Q: Which surface of ribosomal protein L6 from Planctomycetota does this 65-residue, two-helix minibinder cover?

The target: MSRVGSKPVTVPAGVSVSITGRTVTVEKGGSRLQMEHRPEVTVQWNESDRTIACTIPEDKTGERQYRAYWGLTRSLIQNMVVGVTEGYMKRLEVVGSGWSPQLQGNKLVLNVGYCDPVIMPIPAGLDVQVERQIITIKGADKQAVGHFAASARAKRKPEPYKGKGVKYVDEQIIRKQGKAVVGR

The starting binder: SEDEEDEEAIAEAYAQYREMMIVAREAGDPEFAYQAYQWFYGTQQDVEARREIREQRRARRRRHQ

Modelled complex:
Amino acid sequence: MSRVGSKPVTVPAGVSVSITGRTVTVEKGGSRLQMEHRPEVTVQWNESDRTIACTIPEDKTGERQYRAYWGLTRSLIQNMVVGVTEGYMKRLEVVGSGWSPQLQGNKLVLNVGYCDPVIMPIPAGLDVQVERQIITIKGADKQAVGHFAASARAKRKPEPYKGKGVKYVDEQIIRKQGKAVVGR
Amino acid sequence: SEDEEDEEAIAEAYAQYREMMIVAREAGDPEFAYQAYQWFYGTQQDVEARREIREQRRARRRRHQ
């Protein structure tokens, strides 16, 4: 873990980095993320190299607590940089005759065989799009994207024998499908 | 193999996560525990999604045999 923490985070051009006290902010365009780091870790923005360096006192590199804080801090900052530049994405497919996803305002609506549609409010910061049977979920916050996708899938997980359900998308299949197809 | 790579990645992340949770408990630091959980959860969800896609590919091949 200490070796991971010692590697600087490279920040692409166009990303703004601000460190005020123990708060690290990264921003590009309309995407902005921030975190408060532990006081045991020193976080420095080097504008000339465009790197964020995380360090701990040299005499503490043998201590489990400091190494853990060090490694997590670097990892979270790296996730924020990726989030504001490339972003995070998950795709789902609703499989079943007569089943469908829809967008209604700020809500994802799943018609997946229950008496009433399943309604999922879309959290701020997530961009959810629906095309035919495909749900695309994007955002800068890695955990938020993953959580929303996992939650949608959990509303109707695919059953082994029927193949109906909400499932993660195989990208190779999307390019060729013009219709919903139940695998198996 | 992608399955081996995913298993190695999750095992490494889980080992780090366990160390962080021990540290959080010993320090009485629930905020650090929550940050560690969120980081690990994101990794776990990525692996679960890739694993499901691979299972779909294998299932399609079995139908053609």

A: It covers mainly helical surface around the target's Leu72 and Lys142, plus the strand and loop around its Tyr168. Every structure and outcome here is a computed prediction, not a measurement.

Q: How do binder mutations Gln35 to Lys and Gly42 to Ser, in the second helix, affect binding?

A: Positively, the prediction says, so this becomes the working design. Gln35 only grazes the target, whereas Lys35 hydrogen-bonds to the target's Glu36 backbone. Ser42 adds contact with the target's Gln143. Either could be responsible.

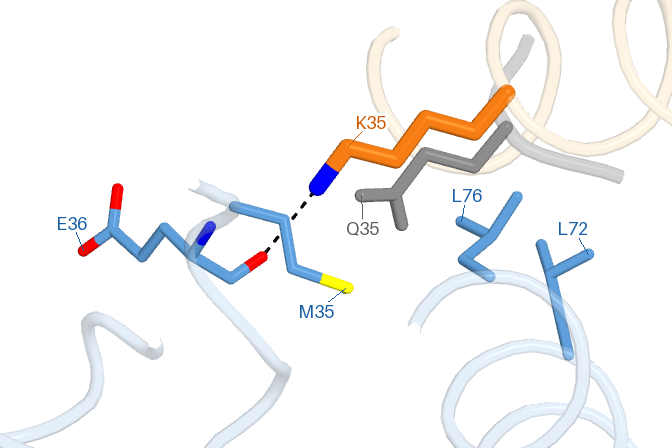
Gln35 to Lys near the target's Glu36 and Leu76, with the old side chain gray, the new orange and target residues blue. Each close-up shows one of several predicted models, with close polar atoms joined by dashes; the text counts only contacts that most of the models share.

Q: Do Glu19 to Pro and Ala49 to Glu hurt or help?

A: They hurt predicted binding. Glu49 gains a salt bridge to the target's Lys90, but Pro19 gives up one to its Arg64, and proline may disturb the first helix.

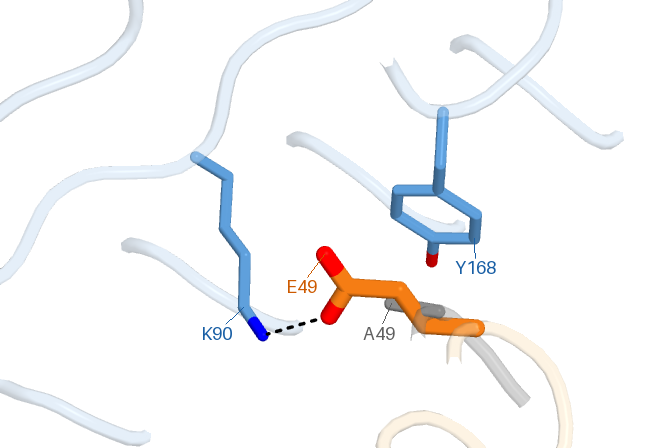
Ala49 to Glu beside the target's Lys90 and Tyr168.

Q: With Lys35 to Tyr and Asp46 to Asn, is the binder less sticky?

A: Yes, far less in the model, which finds no reliable placement. Neutral Asn cannot keep Asp46's salt bridges to the target's Lys90 and Lys142, and Tyr may suit the Glu36 backbone less than Lys does.

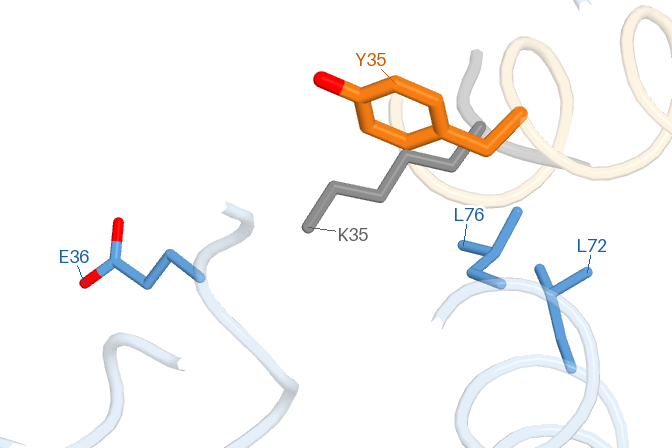
Lys35 to Tyr near the target's Glu36, Leu72 and Leu76.

Q: Does binding survive Glu48 to Arg and Ile53 to Thr intact?

A: No, it is predicted to weaken. A salt bridge to the target's Arg153 gives way to two neighboring positive charges, which probably repel. Smaller Thr53 still touches the target's Asp170 but loses Val169.

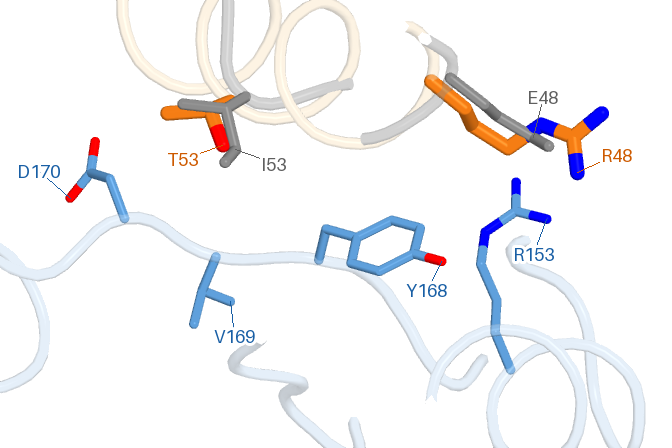
Glu48 to Arg and Ile53 to Thr by the target's Arg153, Val169 and Asp170.

Q: Does the variant with Gln38 to Ser and Trp39 to Met gain or lose affinity?

A: It loses predicted affinity. Ser38 keeps contact with the target's Gln143, while Met39 trades the target's Leu72 for Leu76 and Asn79. A slender chain may cover this greasy patch less well than tryptophan's broad ring.

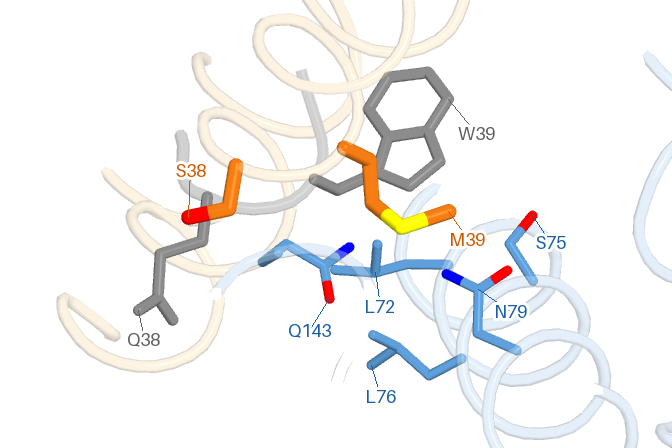
Gln38 to Ser and Trp39 to Met by the target's Leu72, Leu76 and Gln143.

Q: What is the impact of Met20 to Leu and Asp46 to Tyr?

A: Strongly negative, most likely. Leu20 shifts from the target's Leu72 to Ala68. Tyr46 rests against the target's Tyr88, Lys90 and Lys142 but forfeits both salt bridges, again suggesting those lysines favor an acidic partner.

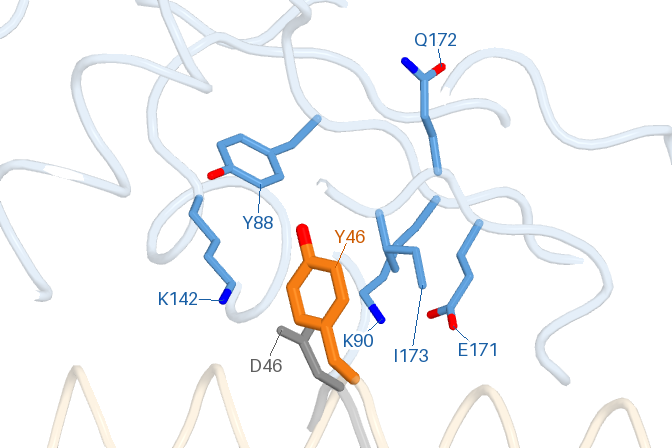
Asp46 to Tyr among the target's Tyr88, Lys90 and Lys142.

Q: Do Phe32 to Ala and Arg57 to Lys hurt or help?

A: They are expected to hurt. Lys57 preserves the salt bridge to the target's Asp170, so suspicion falls on position 32, early in the second helix. Phe spans the target's Ala68, Tyr69 and Leu72, while Ala reaches only Tyr69.

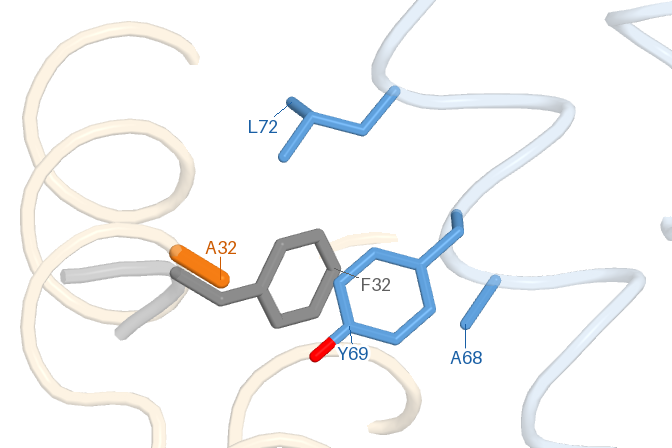
Phe32 to Ala facing the target's Ala68, Tyr69 and Leu72.

Q: Do Gln16 to Ile, Ile22 to Phe, Asp29 to Trp and Ile53 to Arg make it less sticky?

A: Yes, far less by prediction, with no dependable binding pose. Replacing Asp29, in the binder's loop, removes its salt bridge to the target's Arg38 and hydrogen bond to Tyr69. That is one plausible cause among four mutations.

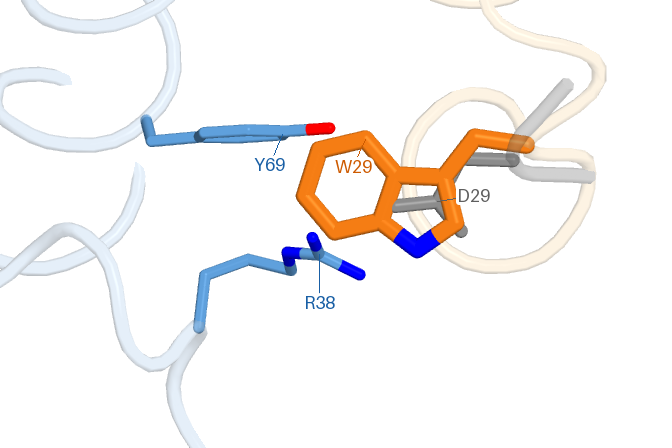
Asp29 to Trp by the target's Arg38 and Tyr69, with the variant laid onto the earlier pose.

Q: Does binding survive Met20 to Tyr and Gln45 to Leu?

A: Yes, and modelled binding improves, so both join the working design. Tyr20 keeps the target's Leu72, adds Ala68 and hydrogen-bonds to the Leu72 backbone. Leu45 covers the target's Gly146 as well as Ala150, small residues that leave room for a nonpolar side chain. Both may contribute.

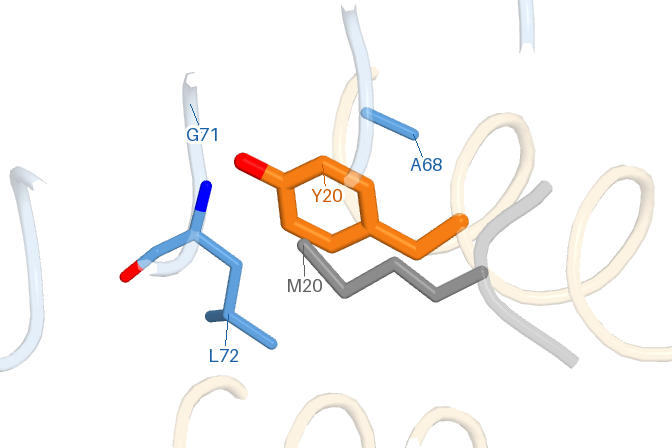
Met20 to Tyr against the target's Ala68, Gly71 and Leu72.

Q: Is affinity gained or lost with Glu2 to Ile and Glu55 to Pro?

A: Much is lost, in the prediction. Neither position holds a steady contact before or after, yet the binder shifts, losing salt bridges to the target's Lys142 and Arg153. Proline may distort the second helix.

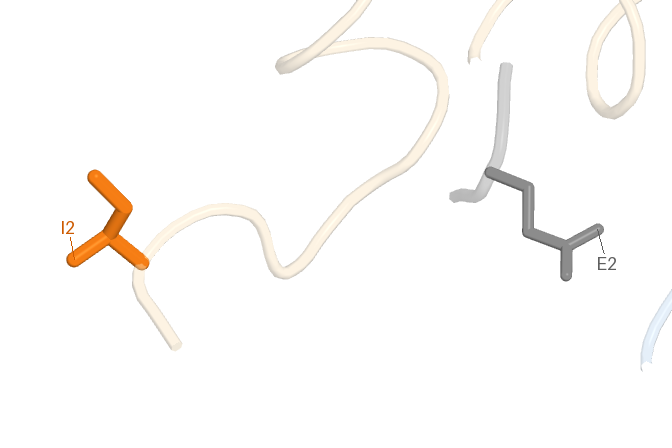
Glu2 to Ile, with the old binder laid onto the new pose and no target residue near enough to draw.

Q: What is the effect of Trp39 to Tyr, Glu48 to Gln, Arg54 to Met and Arg62 to Glu?

A: Negative, most likely. Tyr39 retains the target's Leu72 and Leu76 and adds Ser75, while positions 54 and 62 stay clear. Neutral Gln48 loses the salt bridge to the target's Arg153, a possible cause.

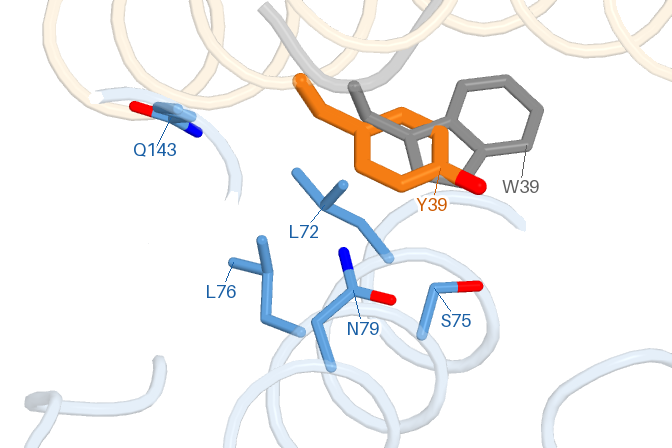
Trp39 to Tyr by the target's Leu72, Ser75 and Leu76.

Q: Do Ala9 to Glu, Lys35 to Gln, Ser42 to Met and Thr43 to Val hurt or help?

A: They hurt computed binding. Met42 touches the target's Gln143 as well as Lys142, and positions 9 and 43 make no lasting contact. Backbone hydrogen bonds vanish from position 35 to the target's Glu36 and from Tyr20 to its Leu72, which may explain the decline.

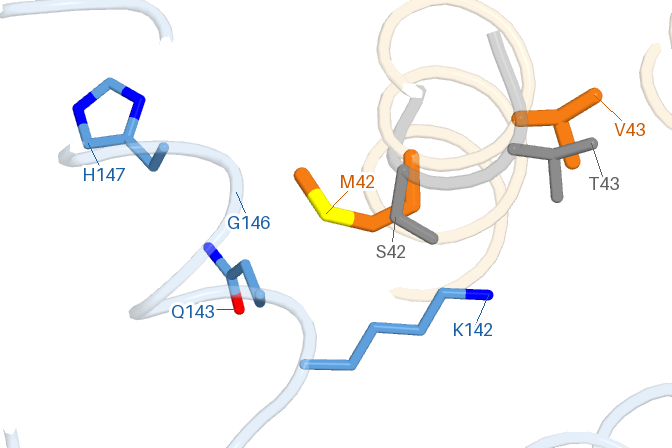
Ser42 to Met and Thr43 to Val near the target's Lys142 and Gln143.

Q: With Tyr41 to Phe and Ser42 to Ala, is it less sticky?

A: No, about equally sticky in the model, and the working design stays. Phe41 loosens contact with the target's His147, while Ala42 touches its Lys142 and Gln143. Neither hydroxyl appears essential.

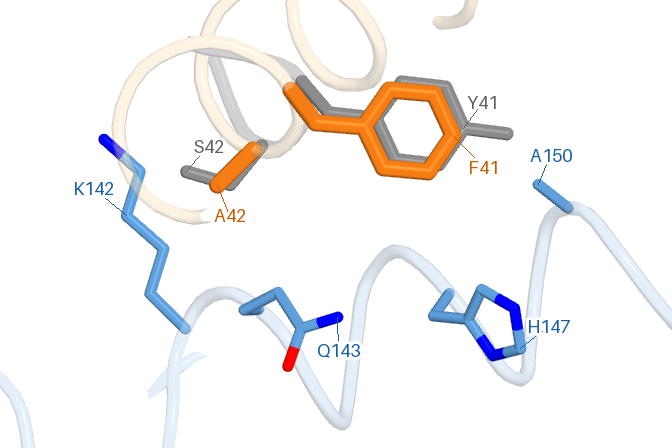
Tyr41 to Phe and Ser42 to Ala near the target's Lys142, Gln143 and His147.

Q: Does binding survive Phe32 to Ile and Ala49 to Leu?

A: No, predicted binding weakens sharply, leaving no trustworthy pose. Branched Ile may not replace the flat ring against the target's Ala68, Tyr69 and Leu72, and Leu may crowd its Tyr168, where Ala fits.

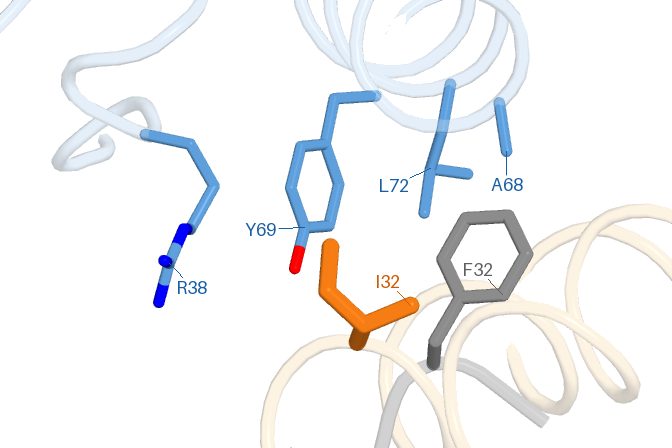
Phe32 to Ile near the target's Ala68, Tyr69 and Leu72.

Q: Is affinity gained or lost with Gln16 to Glu, Ala27 to Gln, Tyr41 to Arg and Arg57 to Leu?

A: Predicted affinity rises, and all four enter the working design. Gln27 reaches farther than Ala, hydrogen-bonding to the target's Gln65. Leu57 exchanges the salt bridge with the target's Asp170 for packing against Gln172 and Ile173. Arg41 leaves the target's His147, and Glu16 just brushes its Val4. The new hydrogen bond and nonpolar contact may outweigh the losses.

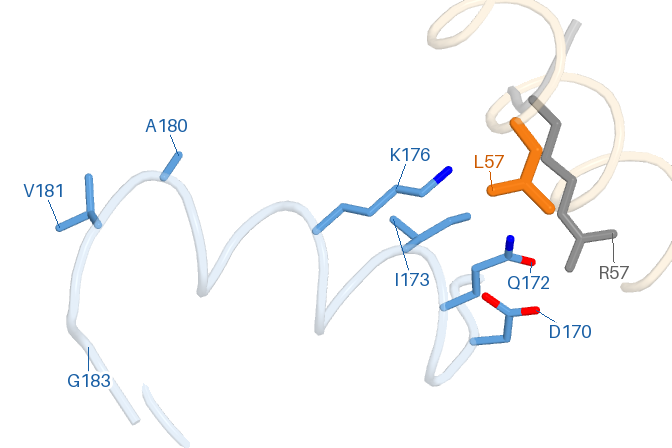
Arg57 to Leu by the target's Asp170, Gln172 and Ile173.

Q: What is the impact of Glu8 to Ala and Gln38 to Glu?

A: Negligible, most likely, and neither is kept. Position 8 stays off the interface, and similarly shaped Glu38 meets the target's Gln143 as Gln does.

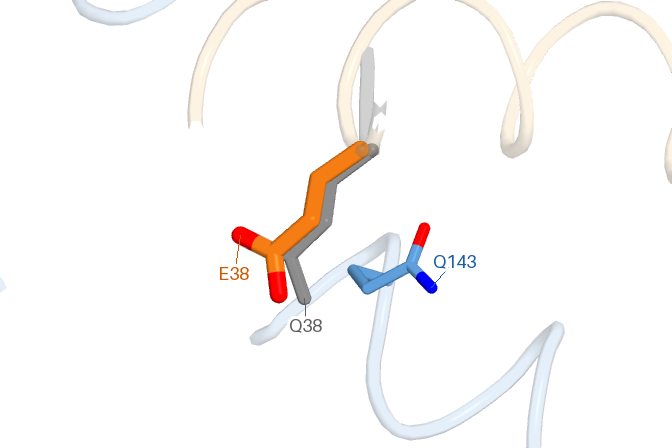
Gln38 to Glu beside the target's Gln143.

Q: Do Ser42 to Trp and Gln56 to Tyr hurt or help?

A: They hurt predicted binding badly, and no convincing pose emerges. Trp may be too bulky beside the target's Lys142. Tyr may not reproduce Gln56's fit against the target's Lys167 and Ile173, or its hydrogen bond to the Tyr168 backbone.

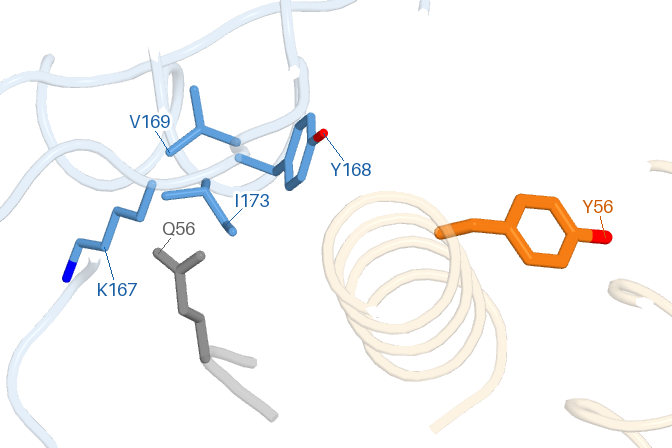
Gln56 to Tyr near the target's Lys167, Tyr168 and Ile173, with the variant laid onto the earlier pose.

Q: Which design comes out best?

A: The one carrying Glu16, Tyr20, Gln27, Lys35, Arg41, Ser42, Leu45 and Leu57. It is predicted to bind far better than the start, with a confidently modelled interface.

Its sequence: SEDEEDEEAIAEAYAEYREYMIVAREQGDPEFAYKAYQWFRSTQLDVEARREIREQLRARRRRHQ

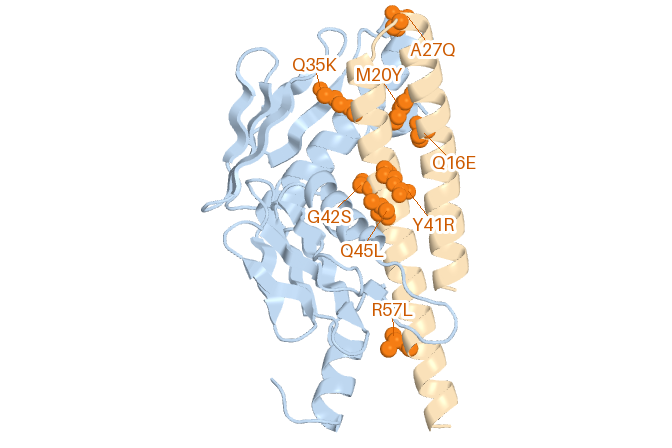
The final complex, with the target pale blue, the binder pale orange and side chains differing from the start as orange spheres.

Q: What does this target want from a binder?

A: Since mutations come in groups, each position's role is an inference. The predictions favor aromatic binder residues at 20, 32 and 39 around the target's Leu72, and nonpolar ones at 45, facing its Ala150, and at 53 and 57, facing its Ile173. They favor acids at binder positions 19, 29, 46 and 48, paired respectively with the target's Arg64, Arg38, Lys90 and Lys142 together, and Arg153. The binder's Gln27, Lys35 and Gln56 supply hydrogen bonds, and small side chains suit 42 and 49. The predictions disfavor helix prolines, positive charge facing the target's Arg153, neutralizing the binder's Asp46 and shrinking its Phe32.